Q: The target is an acyl carrier protein from Hyellaceae, and the binder is a 92-residue minibinder.

Target sequence: MVSETVGNIVSNCLDIEPEHVTPTANLANDLGMDSLSWQELLITLEERFAIQISDEIAGTLVTVQELIERVVLIIQAKNKQSLQLQL

Starting binder: SEELKEKFLEEAKKHIEVVYEAIRSHPDKASKKHKERIEKVFELIVERFNRRYLELIEKGELTEEDFEEYKKKSEKLEKIVKEELDKKLDNN

In silico complex, binder last:
Amino acid sequence: MVSETVGNIVSNCLDIEPEHVTPTANLANDLGMDSLSWQELLITLEERFAIQISDEIAGTLVTVQELIERVVLIIQAKNKQSLQLQL
Amino acid sequence: SEELKEKFLEEAKKHIEVVYEAIRSHPDKASKKHKERIEKVFELIVERFNRRYLELIEKGELTEEDFEEYKKKSEKLEKIVKEELDKKLDNN
């Protein structure tokens, strides 16, 4: 579900077909991500998942899969610190 | 605290400068689509930082008075960005 949601957000931010957003796709070189679209993507992801993604971390992400994995890790870290994780 | 307020404002300024650099680096014949993209991203950045500021107030880390100071500075930067955007794209 997270991967599907992230992929949809990527395709919408870049105005590209969803089938082009493959795990190995390079965000900049294959999909055309630039400074403006990167800002739009990060802010949209932060709002959708109620997380914060630092600019330092964002700068290390090259592929769609790396983006998905990082978003999952941030969500998991947030959930682990909440009382709801202790069910 | 004053340190947290300064850090927050510096982050906001850095992100607004990304938009400003996009305006400055754009070819003089900017498309209408590109102008709309810049305006959209600028609005998203402003909304993001307004939300983060209000969250800090809710946590008791900043005050409503601090938010008013932030809004005044943010409005000044917004005016500068809009003026620069209009200069670049008003040749349409």

A: All structures and binding effects discussed here come from prediction rather than measurement.

Q: What does R52H do in the binder's second helix?

A: It is predicted to be tolerated. Arginine forms a salt bridge with target E46 and rests against target Q52. Histidine keeps both partners, now hydrogen bonding to E46, while binder I45 and R48 gain packing on target I43 and E46, respectively. These contacts may offset the lost bridge. The starting design remains the current lead.

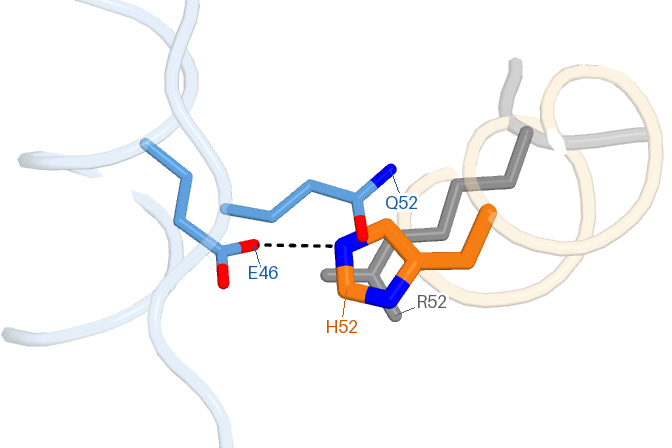
R52H near target E46 and Q52, with the old side chain gray, the new one orange and target residues blue. Only one of the repeated predictions is pictured each time, with dashes for its possible hydrogen bonds; the text counts only contacts that most of the models share.

Q: And R37K, earlier in that helix?

A: This change is predicted to be advantageous. Like arginine, lysine packs against target S37 and pairs with target E40, but it adds hydrogen bonds to S37 and the backbone of target C13. Its compact charged tip probably fits better among these acceptors. This variant becomes the current lead.

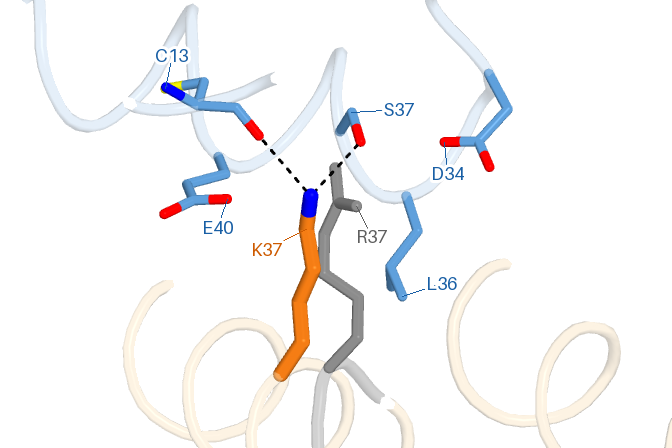
R37K with target C13, D34, L36, S37 and E40.

Q: What about R51S/R52Y?

A: The pair is predicted to be strongly damaging. Serine gives up R51's salt bridge to target E47. Tyrosine only grazes target Q52, losing R52's bridge to target E46 and its hydrogen bond to the target I53 backbone. Removing both positive charges beside this acidic patch is the likely cost, and the variant is dropped.

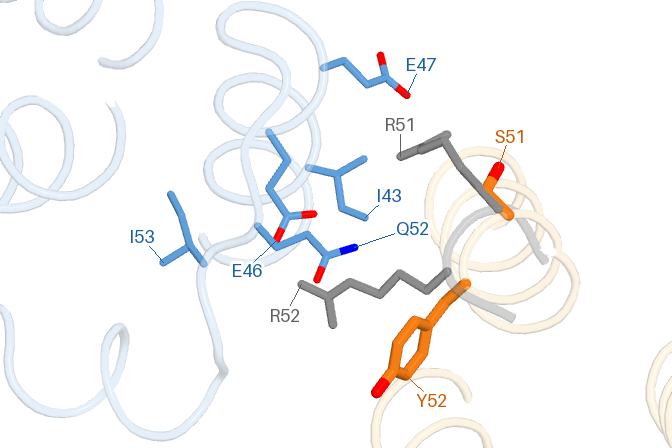
R51S/R52Y beside target E46, E47, Q52 and I53.

Q: How does V18S/K40R/V41F/R52H fare?

A: The prediction is strongly damaging, and the current lead stays. No reliable bound arrangement emerges, so the new contacts are unknown. In the lead, V18 on the first helix packs against target S35, V41 against target L36, and K40 pairs with target E40. Serine may offer too little nonpolar surface and phenylalanine too much bulk, but no single change can be blamed.

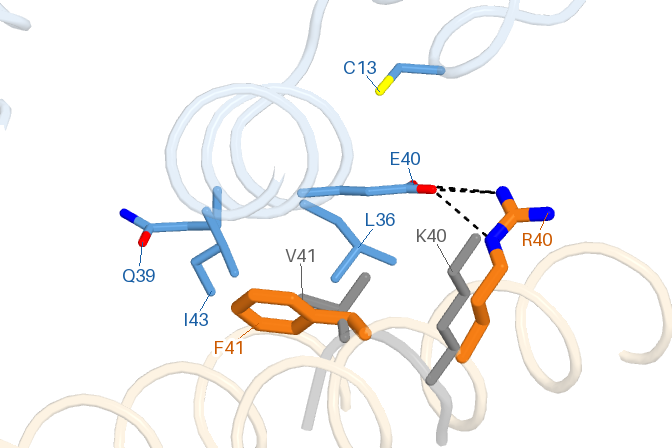
K40R and V41F with target L36, Q39, E40 and I43.

Q: What happens with K33H/V41L/R48K/R52L?

A: This set is also predicted to be severely damaging, leaving the binder's placement uncertain, and is discarded. It alters K33's salt bridge to target D15, V41's packing on target L36, and the arginines that both reach target E46 and the I53 backbone. Leucine cannot make those polar bonds, and lysine has fewer hydrogen bond donors than arginine, which may contribute.

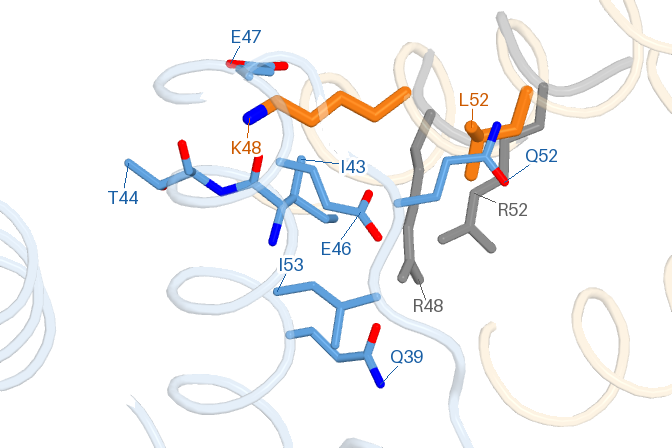
R48K and R52L, overlaid on the earlier design's pose, near target I43, E46, Q52 and I53.

Q: What of V18S/V19K in the first helix?

A: Together they are predicted to be highly damaging, with no trustworthy docked structure, so neither is kept. V18 lies against target S35, and V19 brushes target L36. Polar and charged replacements plausibly suit this leucine's surroundings poorly.

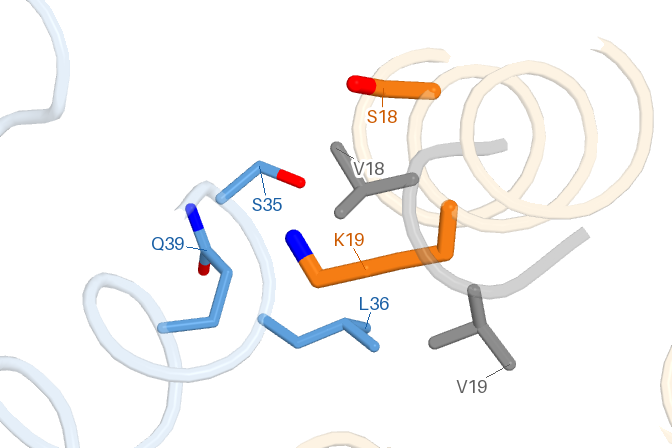
V18S/V19K near target S35, L36 and Q39.

Q: And K14R, on the same helix?

A: It is predicted to be tolerated, with essentially no effect. Neither side chain holds a lasting contact with the target, and the charge is unchanged. The current lead stays.

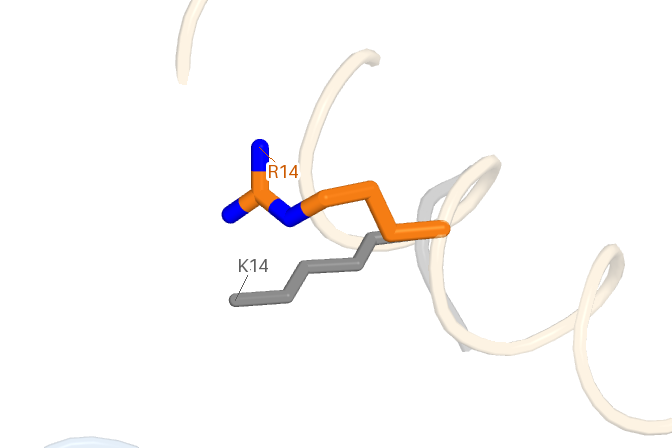
K14R, with no target residue near enough to be drawn.

Q: How about H15N/I16L?

A: These changes are predicted to be advantageous and give the new current lead. Asparagine preserves histidine's hydrogen bond to target D55 but loses its packing on target Q39. Position 16 stays off the interface. Elsewhere, binder K37 gains packing on target L36, binder I45 leaves Q39, and binder E11 no longer sits close to the like-charged D55. Less repulsion could help, though the two changes' shares are unresolved.

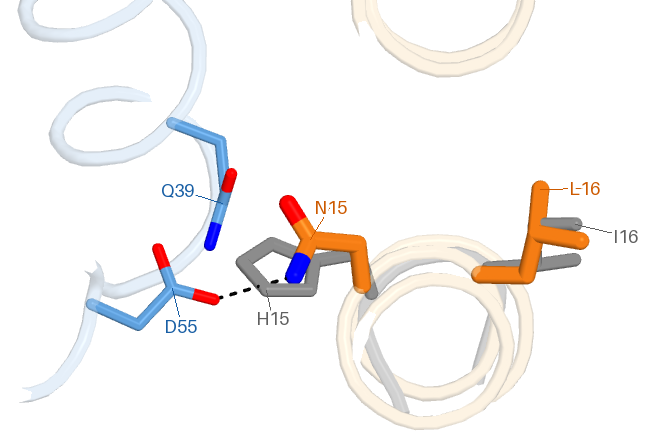
H15N/I16L with target Q39 and D55.

Q: What does R48F/E55F do in the second helix?

A: It is predicted to be very damaging and is not retained. R48 packs on target I43, bridges target E46 and D55, and hydrogen bonds to the target I53 backbone. Phenylalanine offers only packing, against target I43, T44 and E47, and the binder docks differently. Binder position 55 also loses its hydrogen bond to target Q52. This polar network probably helps set the binder's orientation.

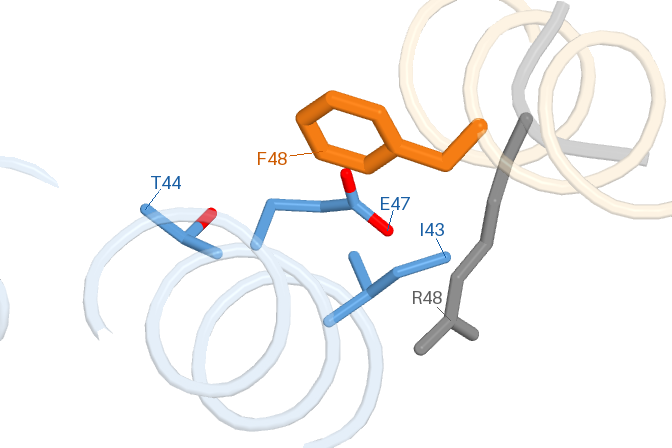
R48F, with the old binder overlaid on the new pose, beside target I43, T44 and E47.

Q: And F8L/K37R?

A: The combination is predicted to be tolerated. Position 8 has no persistent target contact with either residue. Arginine retains packing on target S37 and the bridge to target E40, but loses lysine's hydrogen bonds and its contact with target L36. Binder N15 gains packing on target Q39. The contacts do not clearly explain the even result, and the current lead keeps K37.

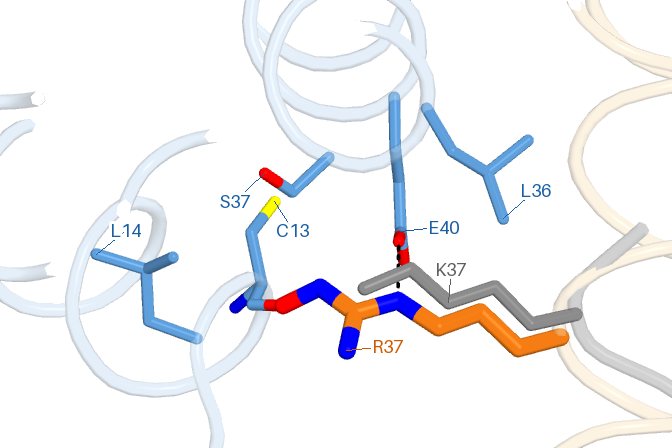
K37R near target C13, L36, S37 and E40.

Q: What comes of K33I/K37P/E47K/R52M?

A: A strongly damaging effect is predicted, without a dependable model of the complex, and the current lead stands. The changes remove the charges that pair with target D15, E40 and E46, and proline may distort the second helix. E47K could in principle relieve repulsion from the target's own E47, but its effect cannot be separated here.

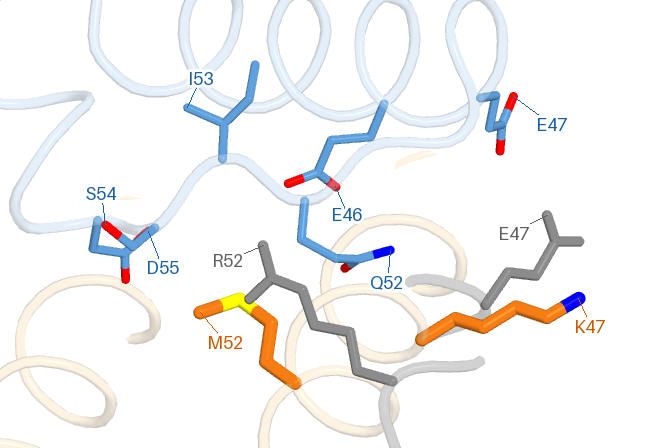
E47K and R52M near target E46, E47, Q52 and I53.

Q: What about F8L/K14R/S31I/K40R?

A: This variant is predicted to be advantageous and becomes the current lead. Positions 8, 14 and 31 make no stable target contacts before or after. R40 keeps lysine's salt bridge to target E40, while binder K33 loses its bridge to target D15. The contacts do not account for the gain, but they suggest that the D15 bridge is dispensable.

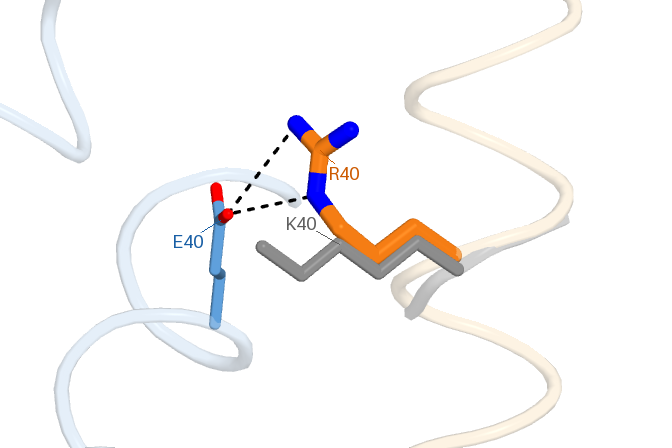
K40R beside target E40.

Q: How does V18T/V41L turn out?

A: It is predicted to be severely damaging, with no convincing binding position, and is set aside. V18 now packs on target S35 and Q39, and V41 on target L36. Threonine replaces a methyl with a hydroxyl, while leucine is longer and branches differently. That such modest changes matter suggests a close fit at one or both sites.

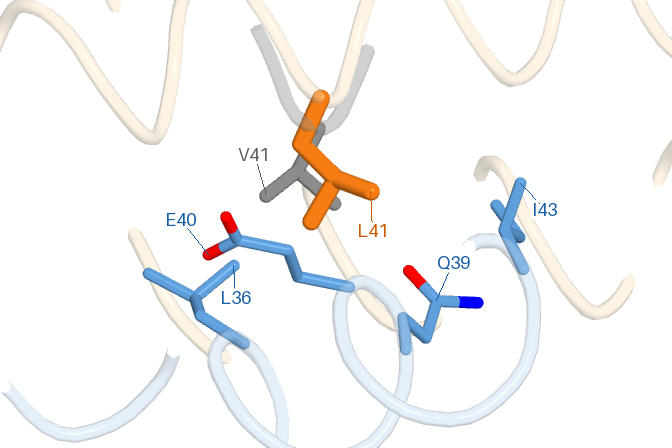
V41L among target L36, Q39, E40 and I43.

Q: And E47K/L77Y?

A: The prediction is advantageous, and both changes enter the current lead. Binder E47 has no steady target contact at this stage, and lysine only skims target E47. Position 77, in the third helix, stays off the interface. A more positive charge facing an acidic surface may help, but direct contacts explain little, and the tyrosine could contribute.

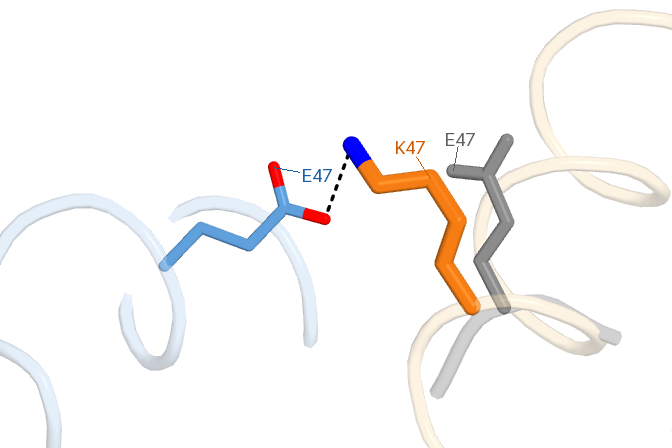
Binder E47K beside target E47.

Q: What does K37R/L56K do?

A: It is predicted to be damaging, so the current lead holds. Arginine keeps packing on target L36 and bridges target D34, but loses lysine's links to target C13, S37 and E40. Binder V41 also loses contact with target E40, while position 56 has no lasting target contact either way. Since K37R is tolerated alongside F8L, the cost may depend on L56K or the surrounding sequence.

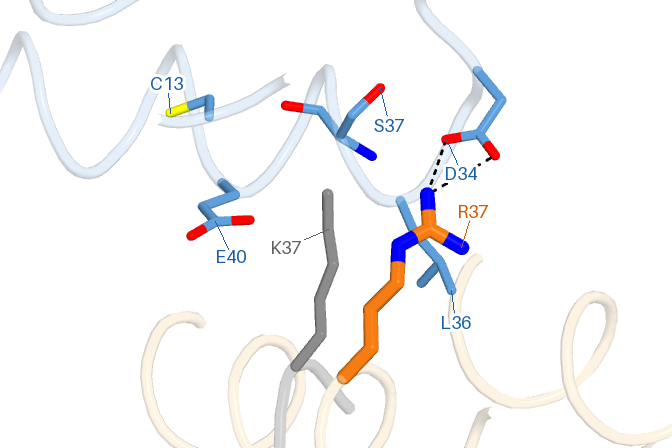
K37R with target C13, D34, L36, S37 and E40.

Q: What about I38V/I45N in the second helix?

A: This pair is predicted to be strongly damaging and is not adopted. Position 38 makes only glancing contact with target L36 as either residue. Asparagine at 45 trades packing on target I43 for a hydrogen bond to target Q39. Losing that hydrophobic contact is the likelier cause, although neither change appears alone.

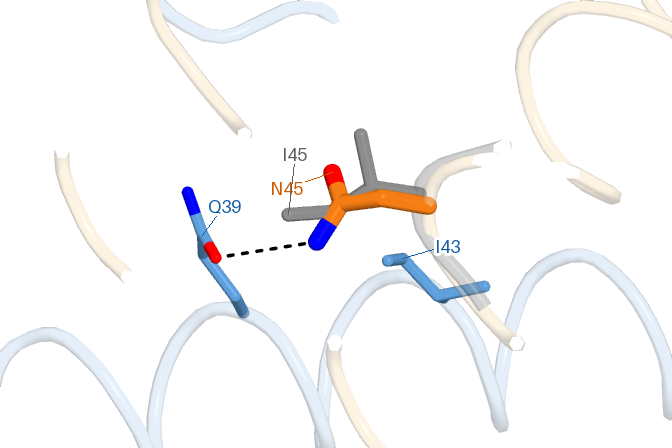
I45N between target Q39 and I43.

Q: Which design comes out best overall?

A: The E47K/L77Y variant, which carries F8L/K14R/H15N/I16L/S31I/R37K/K40R/E47K/L77Y relative to the start. Its predicted binding is far better than the starting design's, and its interface is modelled with confidence.

Final binder: SEELKEKLLEEAKRNLEVVYEAIRSHPDKAIKKHKEKIERVFELIVKRFNRRYLELIEKGELTEEDFEEYKKKSEKYEKIVKEELDKKLDNN

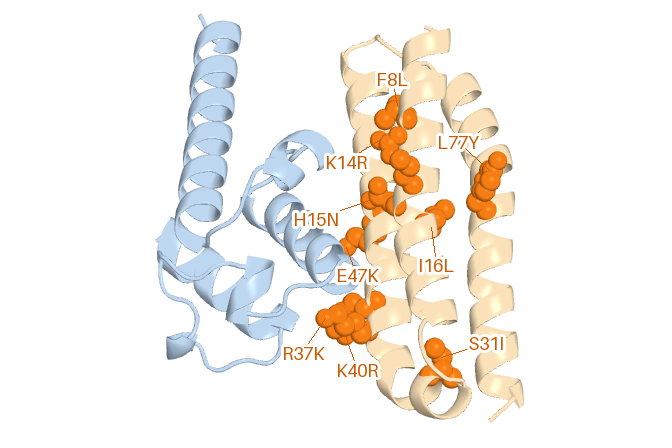
The final complex, with the target pale blue, the binder pale orange and side chains that differ from the start as orange spheres.

Q: What does this target want from a binder?

A: The predictions favor a snug nonpolar center bordered by positive charges. Binder V18 meets target S35 and Q39, binder A22 and V41 cover target L36, and binder L44 and I45 pack on target I43.

Around that center, they favor lysine at binder position 37, reaching target E40, S37 and the C13 backbone, and a positive residue at 40, also facing E40. Binder R48, R51 and R52 serve the acidic patch of target E46, E47 and D55, with R48 and R52 also bonding to the target I53 backbone. Histidine is tolerated at 52 in the starting design. Binder N15 and E55 supply hydrogen bonds to target D55 and Q52, respectively.

The predictions disfavor variants with polar residues at binder positions 18, 19 or 45, larger side chains at 41, proline at 37, or aromatic or nonpolar replacements for the arginines at 48 and 52. Those warnings all come from combined changes, so they identify sensitive regions more firmly than individual residues.